Our target is the type II secretory pathway component PulF: MTDDHHPDDDAPAKPEKAKRPQQVYTLVIEVGRKAGDGLPDKATGAALMCYASGVDEAEAVRETVALLKAADLAPLDVSGYGTLEERLAEGDEIDADERALMDRALAENSVVVAQMTPFYD

Our starting binder is a nanobody, numbered sequentially along its chain: QVQLVESGGGLVQPGGSLRLSCAASGRFFPLRFFARLAWFRQAPGQGLEAVATISRSGGSTYYADSVKGRFTISRDNSKNTLYLQMNSLRAEDTAVYYCAADFSVITDRYYWGQGTLVTVSS

The predicted pose of the binder on its target:
Amino acid sequence: MTDDHHPDDDAPAKPEKAKRPQQVYTLVIEVGRKAGDGLPDKATGAALMCYASGVDEAEAVRETVALLKAADLAPLDVSGYGTLEERLAEGDEIDADERALMDRALAENSVVVAQMTPFYD
Amino acid sequence: QVQLVESGGGLVQPGGSLRLSCAASGRFFPLRFFARLAWFRQAPGQGLEAVATISRSGGSTYYADSVKGRFTISRDNSKNTLYLQMNSLRAEDTAVYYCAADFSVITDRYYWGQGTLVTVSS
Repeated sequence: MTDDHHPDDDAPAKPEKAKRPQQVYTLVIEVGRKAGDGLPDKATGAALMCYASGVDEAEAVRETVALLKAADLAPLDVSGYGTLEERLAEGDEIDADERALMDRALAENSVVVAQMTPFYD
Repeated sequence: QVQLVESGGGLVQPGGSLRLSCAASGRFFPLRFFARLAWFRQAPGQGLEAVATISRSGGSTYYADSVKGRFTISRDNSKNTLYLQMNSLRAEDTAVYYCAADFSVITDRYYWGQGTLVTVSS
């Protein structure tokens, strides 16, 4: 666990760690229902496949949850599946279209919602 | 869209064996993403019964008492396939068998297959 930043002196802050490179994380976010969420009328919620840039998974998750809340969605649970490199090591086949979405998330330092899959009843 | 497709059902005599398979289909959602995979069944005129579940790693399984020792659930995440090996089949195992997948054991929300019929008859 990375220690939280605690400098509270007047002295110039020193770097606590070298900045880690951004990576793209694969996340699935389960959302419920909320007024104005834009989900189909009969859906009880949805699963969202997301690619999120971050220096670690915790940052990628925080950024994704914040974006979904700002879009009036109701995140209920997050499942993480690692970086591109970790997914390839698990044997995932990542085709060109999926890779392009991952590359876009990383290049824009952003969150891409690749797919929304509603739940019914 | 997540789609689960069962196969391997059919007609079998009592005491026989069948192996059911469930393949995930759809963009972006390999089977290993699901924290819990399950087989359910529904016999004619009966409610839906959980037959077996398996965790992502395969380290935790559940079996209904009616099938313990006869059925084995397994998953092969590299092949995106869930299996149910059914041995020593009995007439009461006759049912439509459904594959089910859940991203999180917390929400208890499944995506469902369309089912495959197993008939055990002499």

Every structure here, and every gain, loss or lack of change in binding, is a computational estimate rather than a measurement.

We begin with three mutations in the binder's CDR3 loop: D102G, V105P and I106R. D102 sits near the target's E30, another negative charge. V105 has no lasting contact, and I106 just grazes the target's D77. We try them together, and predicted binding rises.

R106 now forms a salt bridge with the target's D77 and a hydrogen bond to its V78 backbone, while the binder's F103 gains a backbone hydrogen bond to target S79. G102 and P105 make no steady contact. Removing a repulsion and adding an attraction could both help, but we cannot separate them. This variant becomes the parent, the design we build on.

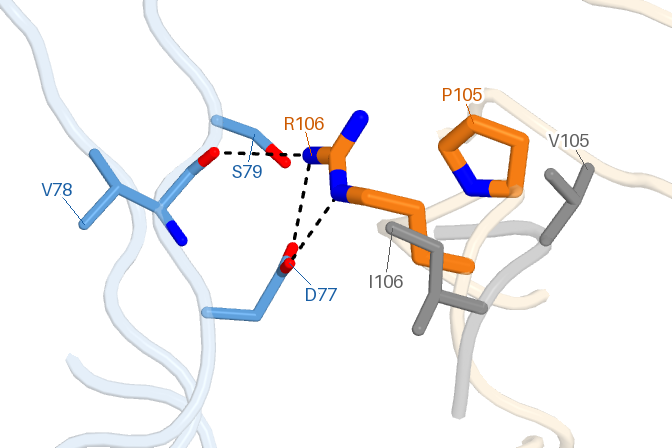
I106R and V105P near target D77, V78 and S79, with old side chains gray, new ones orange and target residues blue. Dashes in these pictures mark polar contacts in a single prediction; the description keeps to bonds found in a majority of the models.

Now take R32K, R106K and R109F. R32, in CDR1, pairs with the target's D92 and rests against its E90, close to its positively charged R87. R106 holds the new salt bridge, and R109 contacts target T44 and F119. Swapped into the parent, these mutations severely impair modelled binding. The nanobody can no longer be placed reliably, so we have no new contacts to read. Lysine keeps the charge, but arginine's reach and hydrogen bonding may be missed.

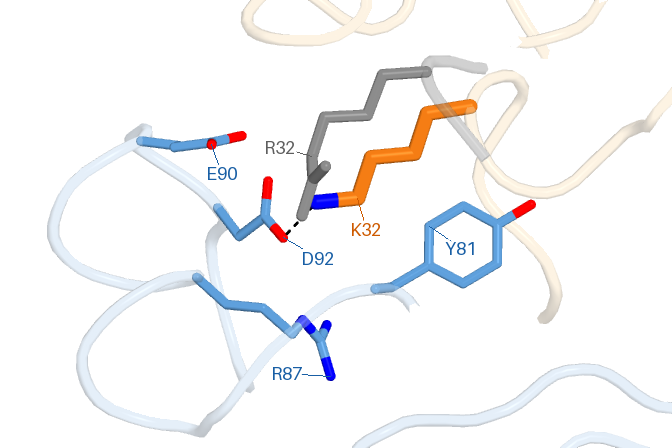
R32K beside target R87, E90 and D92.

Next come P30Y, F33E and T107K. P30 brushes the target's D92, and T107 hydrogen-bonds to its E30. F33, in CDR1, nestles against target T26, M49, Y81 and R87, with a backbone hydrogen bond to Y81. In this binder, the trio sharply reduces predicted binding, and no dependable arrangement emerges. Putting a charge where a ring covers largely nonpolar surface is a plausible cause, though the other mutations may contribute.

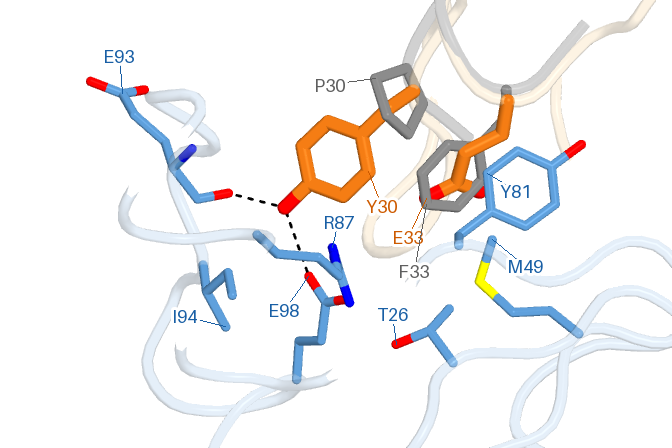
F33E and P30Y with target T26, M49, Y81 and R87.

Back in CDR3, consider F103V with R106F. F103 lies against the target's V28 and A47 and bonds through the backbone to its S79, while R106 pairs with target D77. The computed binding outlook is positive.

V103 keeps the contacts with target V28 and A47 and adds E30, although the S79 bond goes. F106 finds no stable partner. Elsewhere, the binder's F33 now reaches target V28, and R56, in CDR2, leans on and hydrogen-bonds to target Y81. Perhaps a smaller residue at 103 lets the other loops settle closer, outweighing the lost salt bridge. We carry both mutations forward in a new parent.

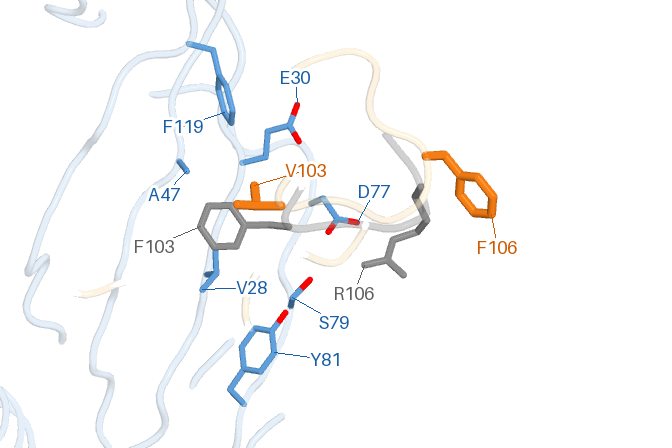
F103V and R106F with target V28, E30, A47 and D77.

Our next variant spans all three loops, with F28M, R56K and Y110F. F28 sits among the target's M49, E98, L101, A114 and Q115. R56 holds target Y81, and Y110 skims target F119 and Y120. When we try this set, modelled binding drops steeply. M28 only grazes target Q115, whereas K56 stays against Y81 and F110 remains peripheral. The likeliest loss is the ring at 28, whose broad face a flexible methionine seems unable to replace.

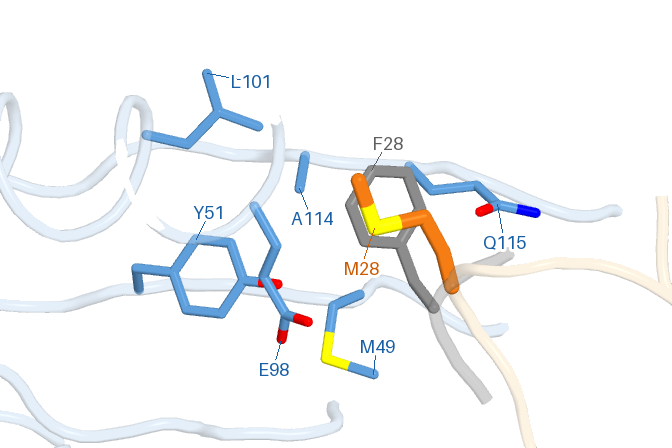
F28M amid target M49, E98, L101, A114 and Q115.

What about F29I with F33M? F29 covers the target's V28, A47, M49 and Q115, and F33 shares V28 and M49 with it. Introduced into the parent, the pair greatly weakens predicted binding and leaves the nanobody's position uncertain. Both replacements are hydrophobic, which suggests that these target strands need the shape of a ring in at least one of the two places.

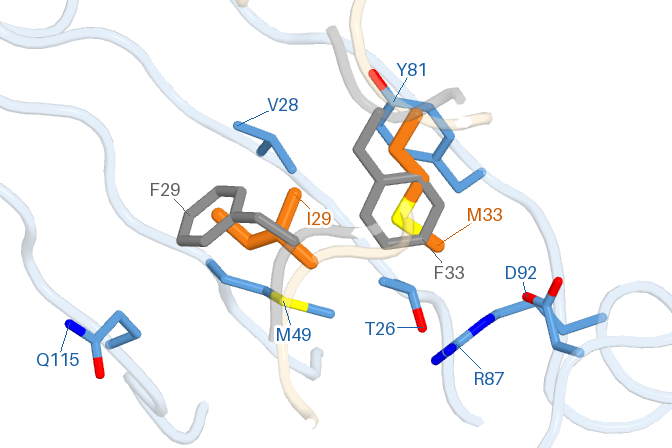
F29I and F33M over target V28, M49, Y81 and Q115.

Now we have F28V, R109S and Y110W. F28 bridges the target's strands and its helical residues E98 and L101. In this parent, R109 forms a salt bridge with target E30, bonds to the T44 backbone and rests on F119, while Y110 is marginal. Here the mutations reduce expected binding drastically, with no trustworthy placement. Valine and serine are probably too short to reach the old partners.

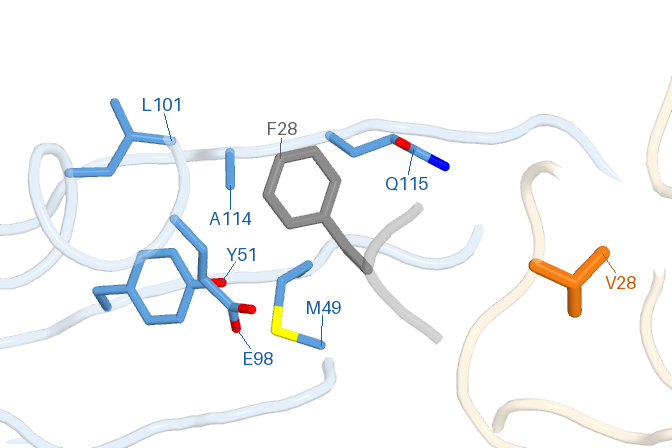
F28V, laid onto the parent's pose, near target M49, L101 and Q115.

Consider F33I, S104L and R109I. F33 occupies its patch around target M49 and Y81, S104 hydrogen-bonds to target E30 and D77, and R109 also engages E30. The predicted outlook is strongly negative, and the complex is too uncertain to inspect. Neither leucine nor isoleucine has a side chain that can hydrogen-bond to those acids, which may compound the loss of the ring.

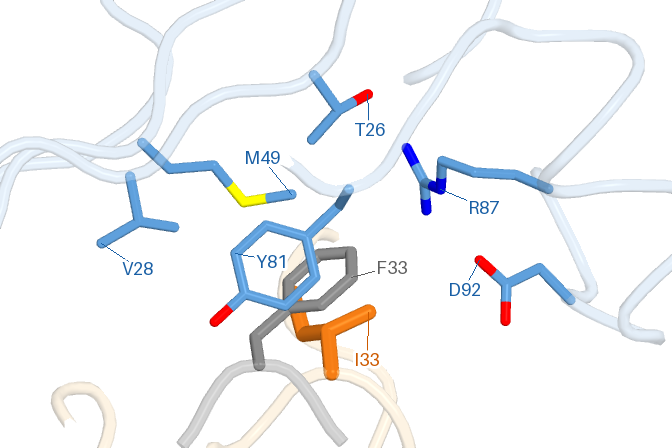
F33I against target T26, V28, M49 and Y81.

Next are F33W, P105Y and Y111M. F33 lies between target residues including M49, Y81 and R87, and P105 lightly touches target D77. Y111 rests on the target's A47, T117 and F119 and hydrogen-bonds to the T117 backbone. We try these, and computed binding falls a long way, without a clear binding geometry. Tryptophan may be too bulky, losing proline may loosen the loop, and methionine lacks tyrosine's ring and hydroxyl.

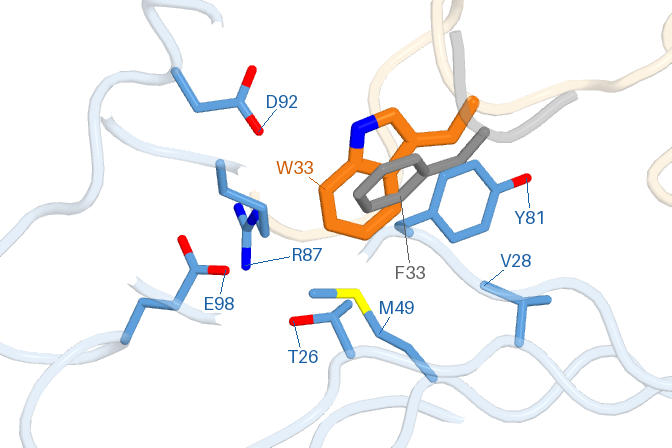
F33W beside target M49, Y81 and R87.

Now we pair V103F with T107S. V103 contacts the target's V28, E30 and A47, and T107 hydrogen-bonds to that same E30. Swapped into the parent, they badly impair predicted binding. S107 keeps its hydrogen bond and F103 regains the backbone bond to target S79, but the binder's F33 loses target V28 and its R56 lets go of target Y81. Those are the contacts that arrived with valine, supporting the idea that bulk at 103 holds the other loops away.

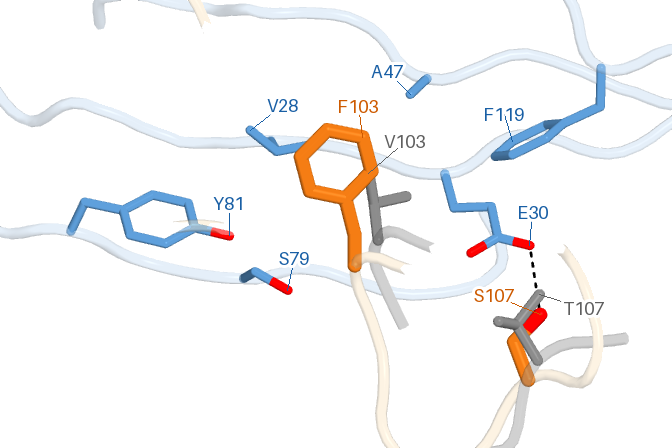
V103F and T107S with target V28, E30, A47 and S79.

Take F29W, P105K and Y110V. F29 sits on the target's V28, A47, M49 and Q115, while the other two hardly meet the target. In this binder, the combination greatly reduces modelled binding. W29 stays on the patch and even hydrogen-bonds to target Q115, while K105 and V110 make no lasting contact. But the binder's F28 loses target A114, and its F33 and V103 both lose target V28. The larger ring may be displacing its neighbours.

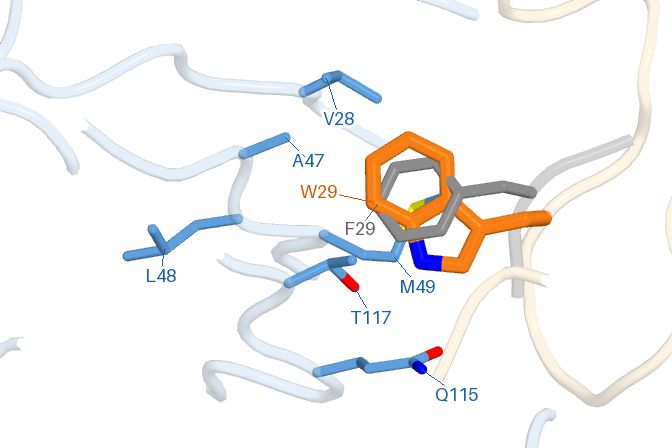
F29W over target V28, A47, M49 and Q115.

What happens with F106R and T107S? F106 has no regular partner, and T107 bonds to the target's E30. The computed outlook is negative. R106 restores the salt bridge to target D77, S107 keeps its bond, and the binder's V103 gains a backbone bond to target S79. However, the binder's S104 loses its hydrogen bond to E30. The contacts do not clearly explain the decline, but they show that an added salt bridge is no guarantee of a better prediction.

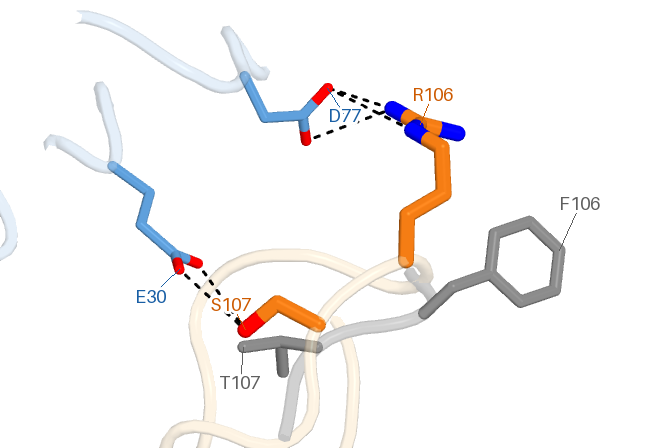
F106R and T107S near target E30 and D77.

Now V103F comes with D108N. V103 sits against the target's V28, E30 and A47, while D108 has no consistent contact. On trying this pair, we see predicted binding drop. N108 stays clear of the target, and F103 again bonds to target S79 while the binder's F33 loses target V28 and its R56 loses target Y81. Seeing the same pattern with a different companion mutation points toward phenylalanine at 103 as the cause.

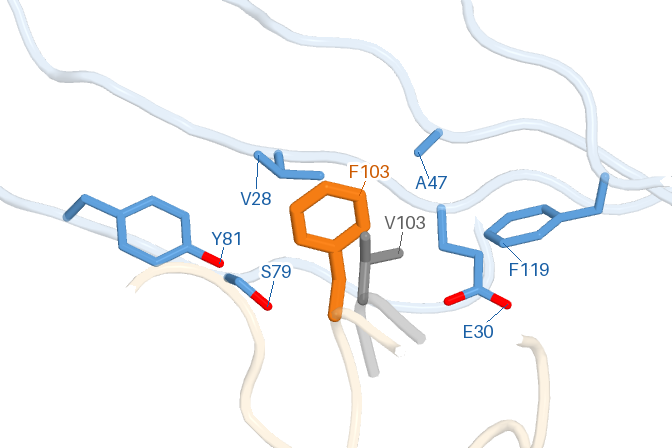
V103F with target V28, A47, S79 and Y81.

Next is F29Y with T107S, adding a hydroxyl to the ring that covers target V28 and M49, and removing a methyl from a partner of target E30. Placed in the parent, these mutations severely impair expected binding, and no convincing complex results. Serine keeps the E30 bond in the earlier variants, so we might suspect the cost of burying tyrosine's hydroxyl. Still, those variants also decline, so T107S may share the blame.

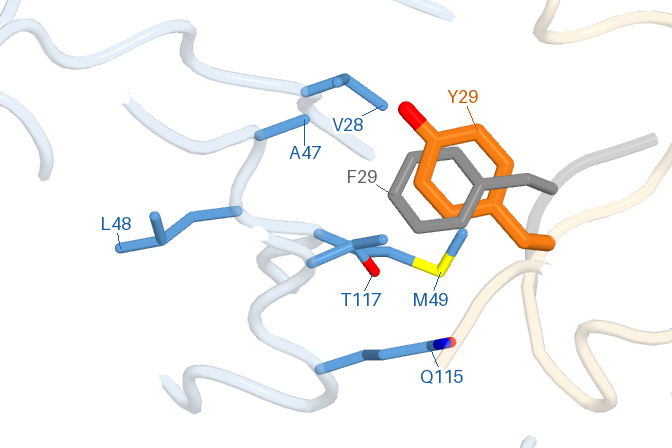
F29Y beside target V28, A47, M49 and Q115.

Consider F34M and V103L. F34 makes only glancing contact with target Y81, and V103 fits against target V28, E30 and A47. In this binder, the pair cuts predicted binding heavily. With the placement unresolved, we can only infer a cause: leucine may fit less well than compact valine, or F34 may help shape CDR1.

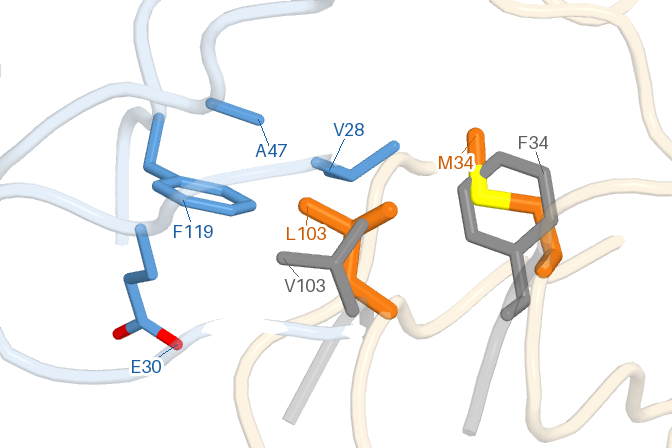
V103L and F34M with target V28, E30 and A47.

Here is V103L again, with S60E. S60, in CDR2, has no steady hold on the target, so only V103, against target V28, E30 and A47, starts with contacts. The modelled outlook is strongly negative. L103 retains only V28, and E60 gains nothing. The binder's F33 loses target R87, and its S104 loses both the bond to target E30 and its close fit against D77. Leucine seems to disturb the seating of the loops, although the added negative charge could also matter.

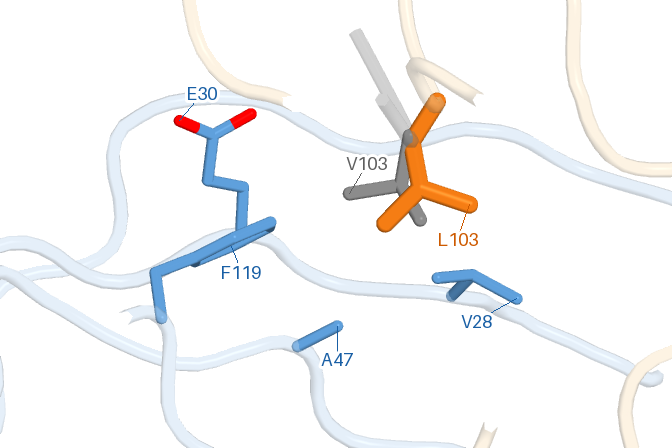
V103L near target V28, E30, A47 and F119.

Now take R32Q, S104R and R109L. R32 pairs with target D92, S104 bonds to target E30 and D77, and R109 pairs with E30. We try them, and computed binding plunges, leaving no reliable structure to examine. Glutamine and leucine cannot form the old salt bridges, and arginine may be too large for the serine's place, even with acids nearby.

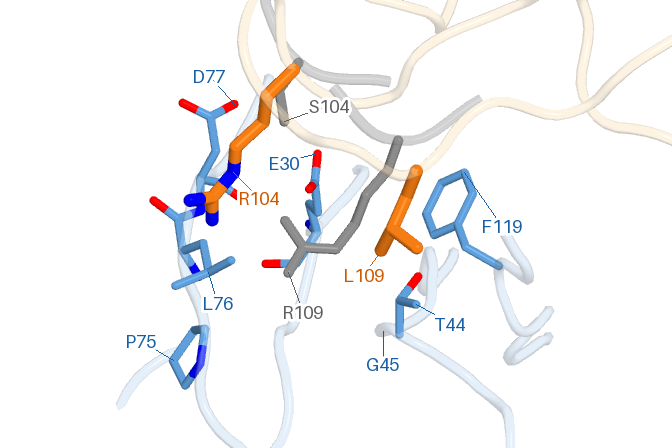
S104R and R109L, laid onto the parent's pose, with target E30, T44, D77 and F119.

Then we have A35E with V103L. A35 just brushes the target's Y81, and V103 occupies its site by target V28 and A47. Swapped into the parent, the pair greatly impairs predicted binding, and the binding mode is uncertain. Glutamate may be awkward at the edge of the interface, but leucine at 103 is the recurring suspect, since every variant carrying it fares much worse.

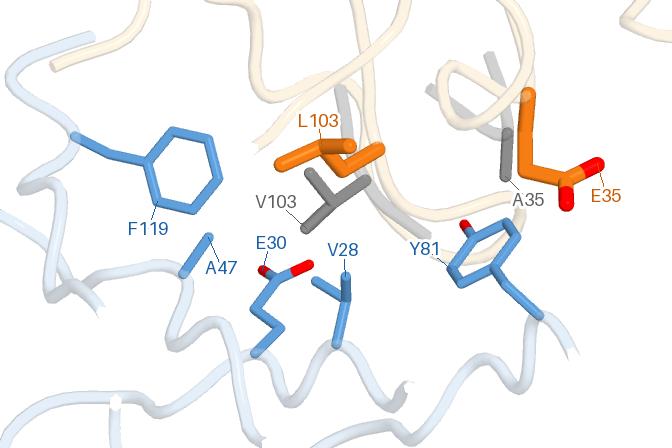
V103L and A35E with target V28, E30, A47 and Y81.

So the best design is our fourth variant, carrying D102G, F103V, V105P and I106F relative to the start. It is predicted to bind far better than the starting nanobody, with moderate confidence in the modelled interface.

Its sequence is: QVQLVESGGGLVQPGGSLRLSCAASGRFFPLRFFARLAWFRQAPGQGLEAVATISRSGGSTYYADSVKGRFTISRDNSKNTLYLQMNSLRAEDTAVYYCAAGVSPFTDRYYWGQGTLVTVSS

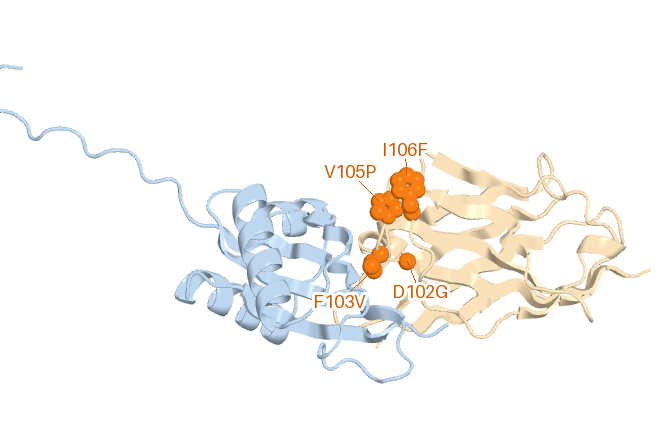
The whole final complex, with the target pale blue, the binder pale orange and side chains that differ from the start as orange spheres.

What does this target want from a binder? The predictions favor phenylalanines at binder positions 28, 29 and 33, covering the surface around the target's V28 and M49. They favor a compact valine at 103, which appears to let the binder's R56 reach target Y81, and a tyrosine at 111 against target T117 and F119.

Around that core, they favor partners for the target's acids: the binder's R27 for D97, R32 for D92, a small S104 for E30 and D77, and T107 and R109 for E30. A salt bridge from binder position 106 appears dispensable.

The predictions argue against an acid at binder position 102, a larger residue at 103, smaller, larger or more polar replacements for those CDR1 rings, and hydrophobic replacements for the polar contacts in CDR3. Because the mutations always come in groups, each of these preferences remains an inference.